Reading an antibody interface, one step at a time

An arginine on a helix stands out at this site on the Peptidase S24/S26A/S26B/S26C domain-containing protein of a Gammaproteobacteria bacterium. The starting antibody Fv surrounds it with light-chain residues and also covers nearby hydrophobic strands and acidic loops. Every structure here, and every gain, loss or tie, is computed rather than measured.

Target: MSDTDIKAQIEAELAQGSCAASELIALQVIGDSMEPEFKHGAIVVIDQDAVIRDRVYVLVMIEGGLALRQLLIEDERYIIQPLNDAYMHERQEVPQSALKGVIVQQTPPKGRRKDRIIYTYES

Starting design: VH: DVHLQESGPGLVKPSQSLSLTCYVTGYSITSRASWTWIRQFPGNKLEWMGYIRSDGGAAYNPSLKNRISITRDTSKNQFFLKLNSVTAEDTASYYCAARYRTPYDYKDYWGQGTTLTVSS VL: QIVLTQSPAIMSASPGEKVTLTCSASSTVDYLVVYWYQQKPGSSPKLWIYSDDKLASGVPARFSGSGSGTSYSLTISSLEAEDGASYFCHQHLFGPHTFGGGTKLEIK

Structure prediction before any mutation:
Amino acid sequence: MSDTDIKAQIEAELAQGSCAASELIALQVIGDSMEPEFKHGAIVVIDQDAVIRDRVYVLVMIEGGLALRQLLIEDERYIIQPLNDAYMHERQEVPQSALKGVIVQQTPPKGRRKDRIIYTYES
Amino acid sequence: DVHLQESGPGLVKPSQSLSLTCYVTGYSITSRASWTWIRQFPGNKLEWMGYIRSDGGAAYNPSLKNRISITRDTSKNQFFLKLNSVTAEDTASYYCAARYRTPYDYKDYWGQGTTLTVSS
Amino acid sequence: QIVLTQSPAIMSASPGEKVTLTCSASSTVDYLVVYWYQQKPGSSPKLWIYSDDKLASGVPARFSGSGSGTSYSLTISSLEAEDGASYFCHQHLFGPHTFGGGTKLEIK
């Protein structure tokens, strides 16, 4: 099961008359392809204008719609992969234009503000 | 280091159009960032006006509806604000800004602002 | 539209005091992202705190931020004279982007 339901949430946000008025968007995680890091029902905040780099978590356009994946960058190749081993067959190369933004925050399912994870991607 | 500088006419008559230019150095306007116009009214209230994305798509404050246009010229590394049908209520200081996230921090650069007066 | 309310509009305090500035959001969601800007007279606003509690580059460690429910705070643990400025809260998760009305912090 892919994360195609994220596309419907983005389209619904845009249909509310919010003419893409923000580079940050909030989406609900659907499915388990990014477990254990992102569980079904978590809320992610995506920065559509964040600088892309190796090993960030991304919103990406794939066959079938938008998905959440980890990005690997190797010699200007952009490779996306799920975090859940059961989905590693969905590992694939994508063009840079498919990368729609970087996950910068999550709130776990039924989590409170204190449970938020802020992604700075420091290494 | 990113630098932004606003330029415009200083004075505009009611019902005319306001045009401002943001000159950008130190970072390409085609790089990922929010390329933004913000104004500050007398009394210090801040209003986000809109932005243009690195891919050229623009988004606007609904309160400015059909009056606003934000465009760019990538060859000059500049982006522009046009506000039509101005009134005295559009008198404000106008800022351009660049906001972008890196893996290490959050960058937020503003120009020094330019005051625009709408007066007969 | 998310309304951000800052009160009072003007606050006075002496060097060495602990100061807390507040911002109330009209949204109740736990994932709202709140930023703080500092503006001194004659200057443009500067990002001060992002994502509730992360200090922007160069911001002194005496500053901190927090959020709970609909309430967001900027705290200065021991006020210094250079901290006199207007402070604005800001959100840009939901369109249109909005700013609070600001609190001017005056140093006695």

Numbering is sequential along each chain. H: and L: mark the heavy and light chains, and unprefixed residues, such as that arginine, R113, belong to the target. Each step applies its swaps to the best design so far, the incumbent.

Q: What does H:S34L/H:R101G, in CDR-H1 and CDR-H3, do?

A: It is predicted to weaken binding. H:S34 only grazes E23 and D49, whereas H:R101 forms a salt bridge with D47, lies against A50 and V104, and shares a backbone hydrogen bond with V51. The variant has no reliable pose. Losing the arginine's charge and reach is a plausible cause, though the leucine may contribute.

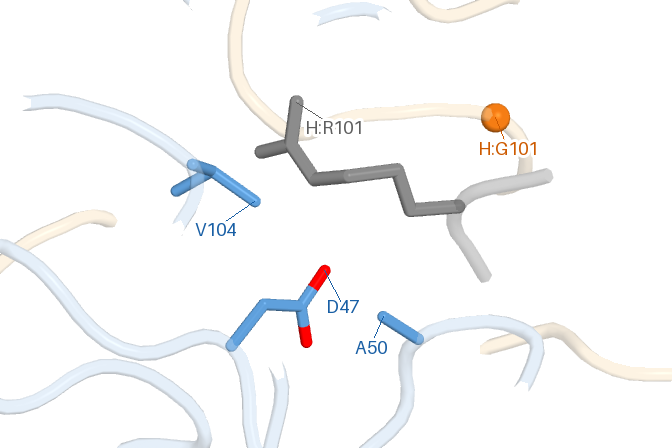
H:R101G near D47, A50 and V104, with the old side chain gray, the new one orange and target residues blue. Only one of the repeated predictions is pictured each time, with dashes for its possible hydrogen bonds; only those that persist from model to model count as bonds in the text.

Q: How does L:S51Q fare in CDR-L2?

A: It is far inferior by the score. The serine just brushes R116 and I118, and with glutamine the complex cannot be modelled confidently. Such faint contacts hardly explain the drop, but there may be room only for a small side chain.

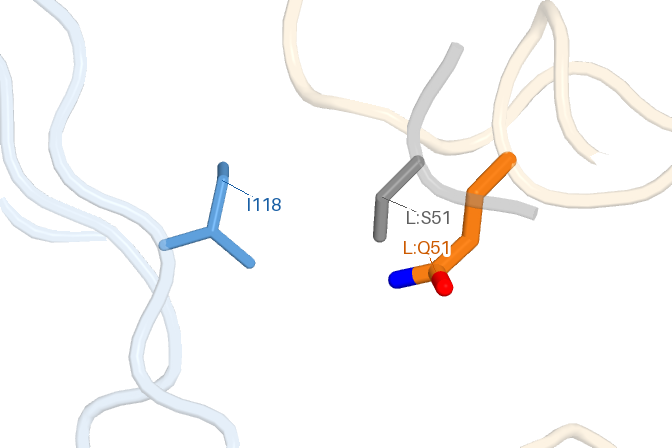
L:S51Q beside I118.

Q: What follows from L:Y31L/L:L32V in CDR-L1?

A: Affinity is expected to fall. L:Y31 rests on A26 and I43 and hydrogen-bonds to Q105 through its backbone, while the backbone of L:L32 bonds to R113. No dependable pose emerges. Both replacements are hydrophobic, so shape may matter here, but neither swap is isolated.

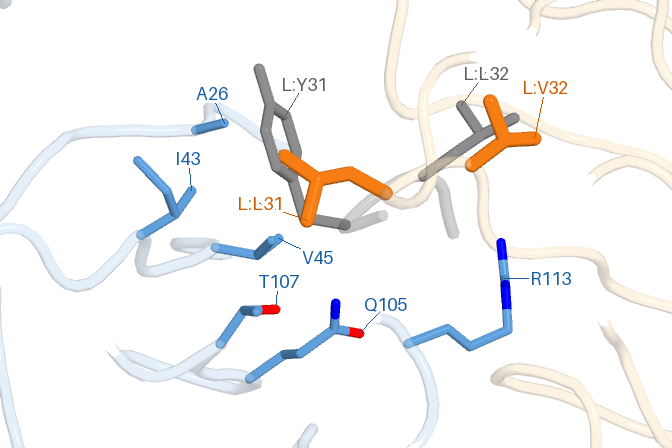
L:Y31L/L:L32V with A26, I43, V45, Q105, T107 and R113.

Q: And L:D30Y, in the same loop?

A: This swap is predicted to weaken binding greatly. The aspartate nestles against R112 and R113, with a salt bridge to the former and a backbone hydrogen bond to the latter. The tyrosine variant's placement is uncertain. A small acid suits paired arginines, and a bulky neutral ring probably forfeits that match.

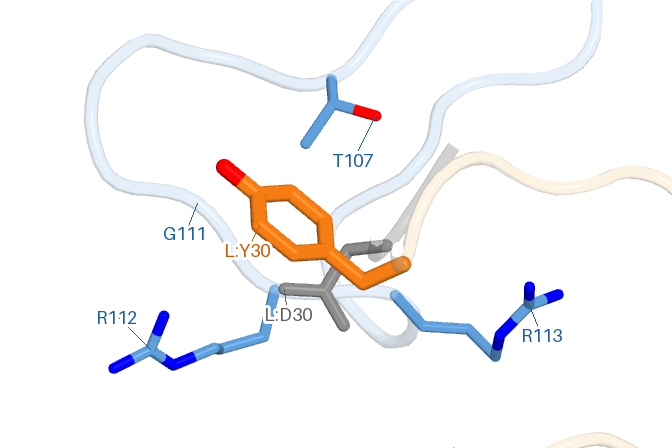
L:D30Y with T107, G111, R112 and R113.

Q: What comes of L:H92L in CDR-L3?

A: It is predicted to strengthen binding and becomes the incumbent. Leucine keeps the backbone hydrogen bond to S22 but gives up histidine's hydrogen bond to E23 and its packing on E23 and L24. Elsewhere, L:V33 gains contact with L24, and H:Y104 loses its hydrogen bond to target R53. The contacts do not readily explain the gain, though leucine may let the loops settle better around hydrophobic L24.

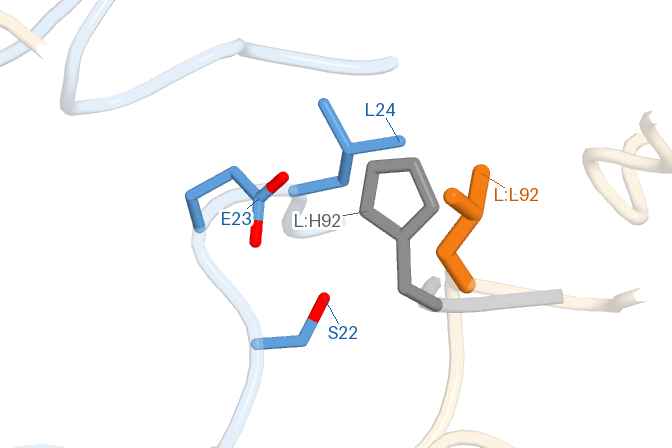
L:H92L beside S22, E23 and L24.

Q: Where does H:R101V/L:V33N, in CDR-H3 and CDR-L1, leave the design?

A: Far behind the incumbent by the score, and without a trustworthy pose. Valine cannot replace the arginine's salt bridge to D47, and asparagine puts a polar amide where L:V33 lies against L24 and V45. This step alone cannot divide the blame.

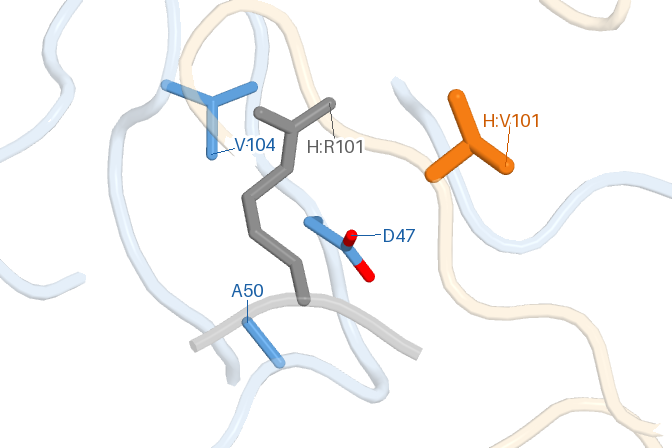
H:R101V laid onto the earlier design's pose, with D47, A50 and V104.

Q: What if L:V33N is paired with H:K107R in CDR-H3?

A: The pair is expected to reduce affinity. Neither residue at H:107 holds a lasting target contact. L:N33 finds a hydrogen bond to Q105 but abandons L24 and V45, and L:H97 loses its hydrogen bond to S22. Despite some new packing elsewhere, exchanging hydrophobic cover for a polar bond looks like a poor trade, although the swaps are not separated.

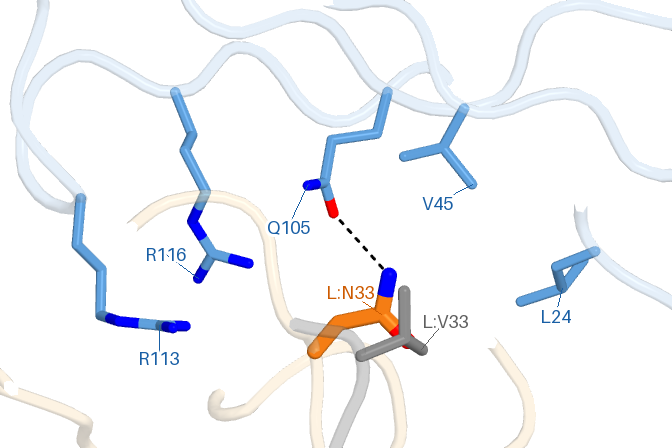
L:V33N with L24, V45, Q105, R113 and R116.

Q: How does L:V34I/L:F94Q, in CDR-L1 and CDR-L3, compare?

A: It is inferior by the score. Valine and isoleucine alike only skim R113, neither residue at L:94 steadily engages the target, and L:L92 gains packing on L24. These contacts leave the loss unexplained. The original side chains may help shape their own loops.

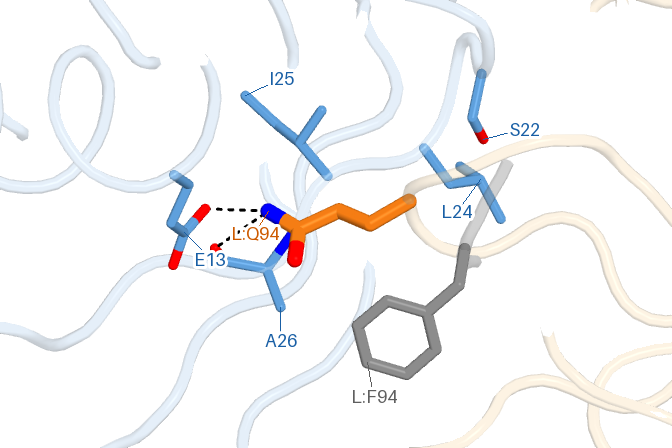
L:F94Q with E13, S22, L24, I25 and A26.

Q: What is the effect of L:Y31R/L:G95Y, in those same loops?

A: Binding is predicted to weaken sharply, and no convincing pose remains. Arginine replaces the ring covering A26 and I43 and brings positive charge toward an arginine-rich region. Tyrosine adds bulk where glycine lightly touches A21. Either could be responsible.

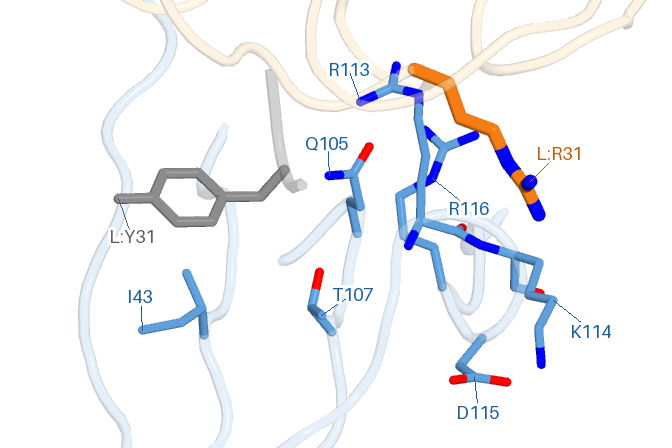
L:Y31R laid onto the earlier design's pose, with I43, Q105, T107, R113, K114, D115 and R116.

Q: What about L:L32I/L:V34M, both in CDR-L1?

A: They are expected to reduce affinity. L:I32 retains the backbone bond to R113, while L:M34 lacks even valine's faint touch there. L:L92 gains packing on L24, but L:D30 loses its packing on R112 and L:L93 on V45. Even conservative swaps, it seems, can unsettle their neighbours.

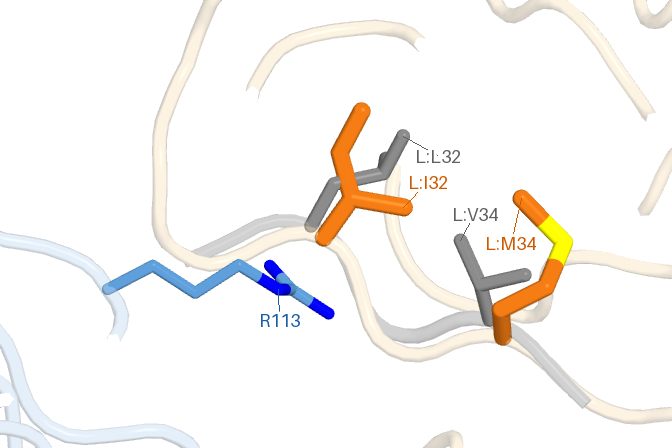
L:L32I/L:V34M beside R113.

Q: How does H:R32N/H:A59T, in CDR-H1 and CDR-H2, turn out?

A: The score places it below the incumbent. H:R32 reaches the backbones of Q48 and L99 and lies along D49, A50 and I52. The shorter asparagine stays against D49 and A50 and bonds to the A50 backbone, but loses the rest. H:T59 adds packing and a hydrogen bond at A20, and new polar contacts form with E23, while H:Y51 lets go of S22 and H:R101 of A50. The gains apparently do not cover the losses.

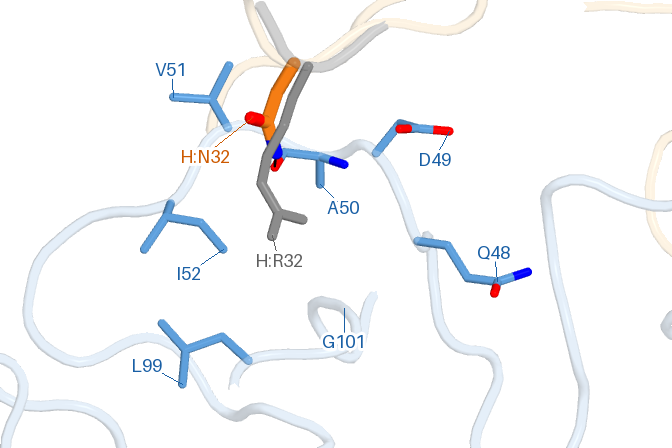
H:R32N with Q48, D49, A50, V51, I52, L99 and G101.

Q: What does H:R101V do by itself?

A: It is predicted to weaken binding severely, leaving no credible pose. This swap alone thus suffices for a large loss. Like glycine, valine lacks both the charge to pair with D47 and the long stem that lies across A50 and V104, which probably explains the result.

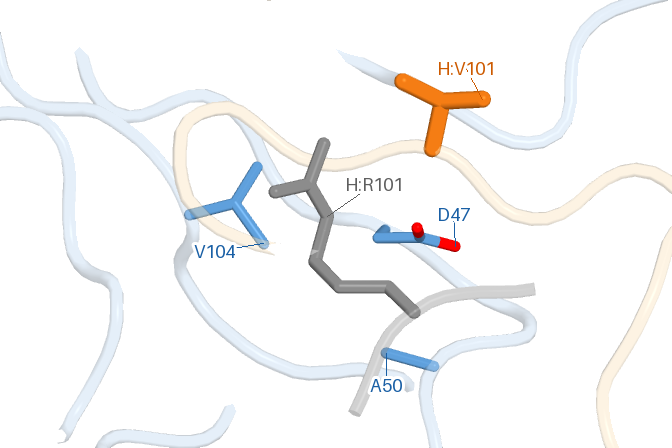
H:R101V alone, laid onto the earlier design's pose, with D47, A50 and V104.

Q: What happens with H:Y100I/L:K54I, in CDR-H3 and CDR-L2?

A: The pair is expected to enhance affinity, and both swaps pass into the incumbent. H:Y100 only brushes V51, and its replacement has no persistent target contact. L:I54 packs against I118 as lysine does, but without bringing a positive charge near R116. Meanwhile H:S34 gains a hydrogen bond to E23, H:R101 packs against D47, and H:T102 meets V51. A better hydrophobic match and a resettled CDR-H3 are both plausible, and neither swap can claim sole credit.

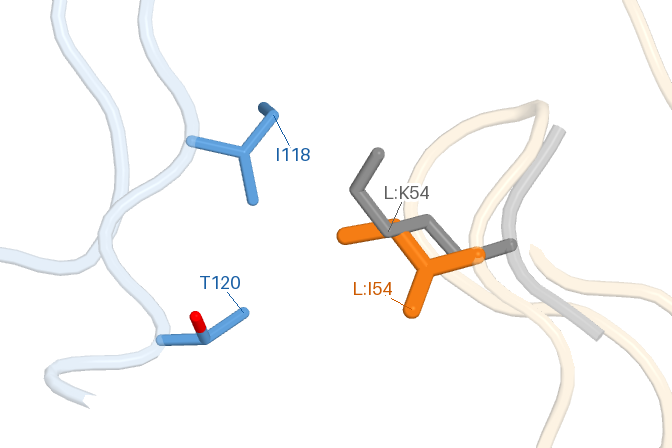
L:K54I with I118 and T120.

Q: How does H:R53F/L:G95E, in CDR-H2 and CDR-L3, perform?

A: It is much inferior by the score, with its pose unresolved. In the incumbent, H:R53 lies against Q48 and hydrogen-bonds to it, a bond phenylalanine's ring cannot supply. L:G95 sits close to S18, A20, A21 and S22, where glutamate may be crowded.

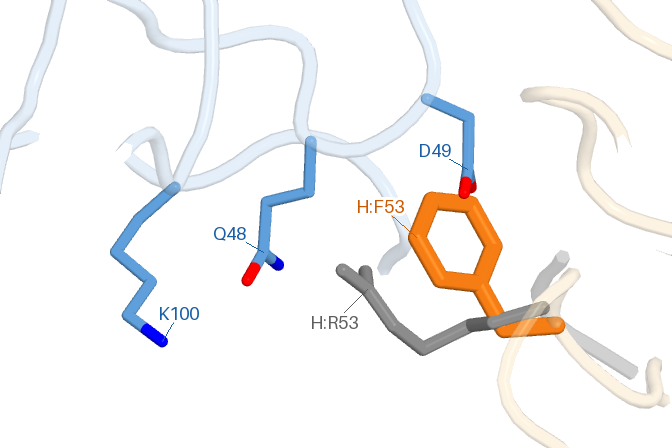
H:R53F laid onto the earlier design's pose, with Q48, D49 and K100.

Q: And H:R53Y/H:R101V?

A: A steep fall in affinity is expected, and the model finds no firm placement. The swaps remove the arginines that meet Q48 and D47. Since H:R101V alone causes a large loss in the previous incumbent, this says little about tyrosine at H:53.

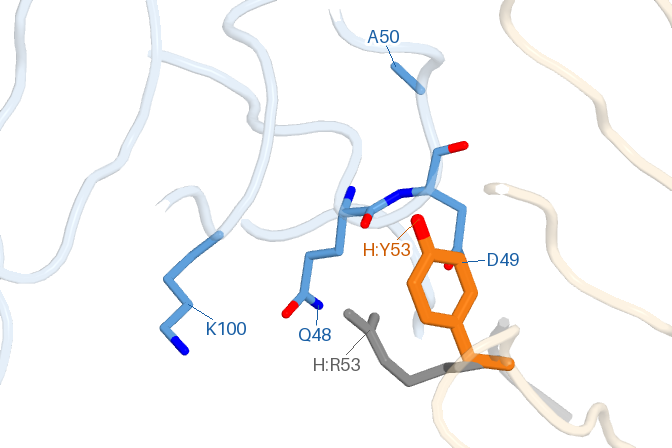
H:R53Y laid onto the earlier design's pose, with Q48, D49, A50 and K100.

Q: What does H:Y104H do in CDR-H3?

A: Predicted binding is essentially unchanged, so the incumbent stays. Histidine lies against E122 as tyrosine now does, suggesting that either ring serves. L:L93 loses a backbone bond to S22 and L:H97 its packing on E23, at no evident cost.

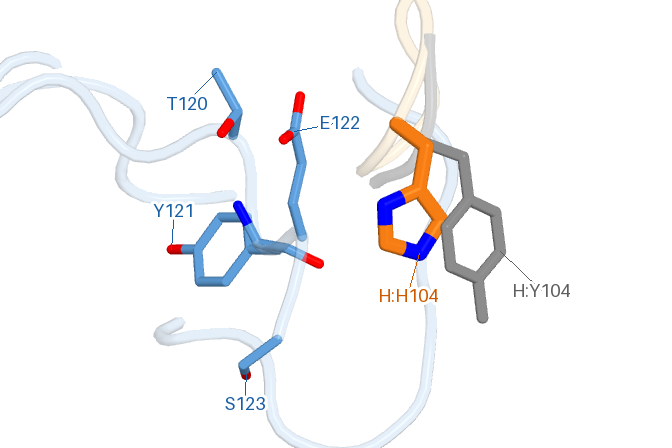
H:Y104H with T120, Y121, E122 and S123.

The best design carries L:H92L/H:Y100I/L:K54I. It is far superior to the start by the score, and its predicted interface is moderately confident.

Final design: VH: DVHLQESGPGLVKPSQSLSLTCYVTGYSITSRASWTWIRQFPGNKLEWMGYIRSDGGAAYNPSLKNRISITRDTSKNQFFLKLNSVTAEDTASYYCAARIRTPYDYKDYWGQGTTLTVSS VL: QIVLTQSPAIMSASPGEKVTLTCSASSTVDYLVVYWYQQKPGSSPKLWIYSDDILASGVPARFSGSGSGTSYSLTISSLEAEDGASYFCHQLLFGPHTFGGGTKLEIK

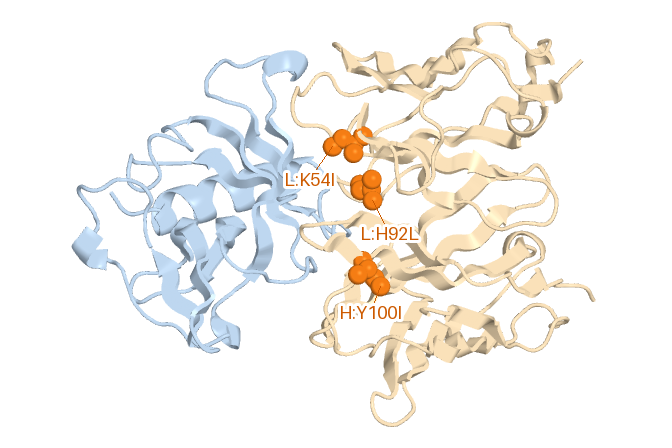
The final complex, target pale blue and binder pale orange, with side chains that differ from the start as orange spheres.

The predictions favor charge matched at both ends of this site: arginine at H:101 for D47 and aspartate at L:30 for R112 and R113, where single swaps are very costly. H:R99 with E23 and L:D52 with R113 and R116 fit the pattern but are untested. Paired swaps more tentatively support long hydrogen-bond donors at H:32 and H:53 near Q48, and tyrosine at L:31 and valine at L:33 over the hydrophobic strands. Leucine is favored at L:92, as are isoleucines at H:100 and L:54 together, while H:104 accepts either ring tried. The predictions argue against shortening H:R101, putting polar groups over L24 and V45, and adding bulk at L:S51 or, less certainly, L:G95, small residues whose light contacts may conceal a tight fit.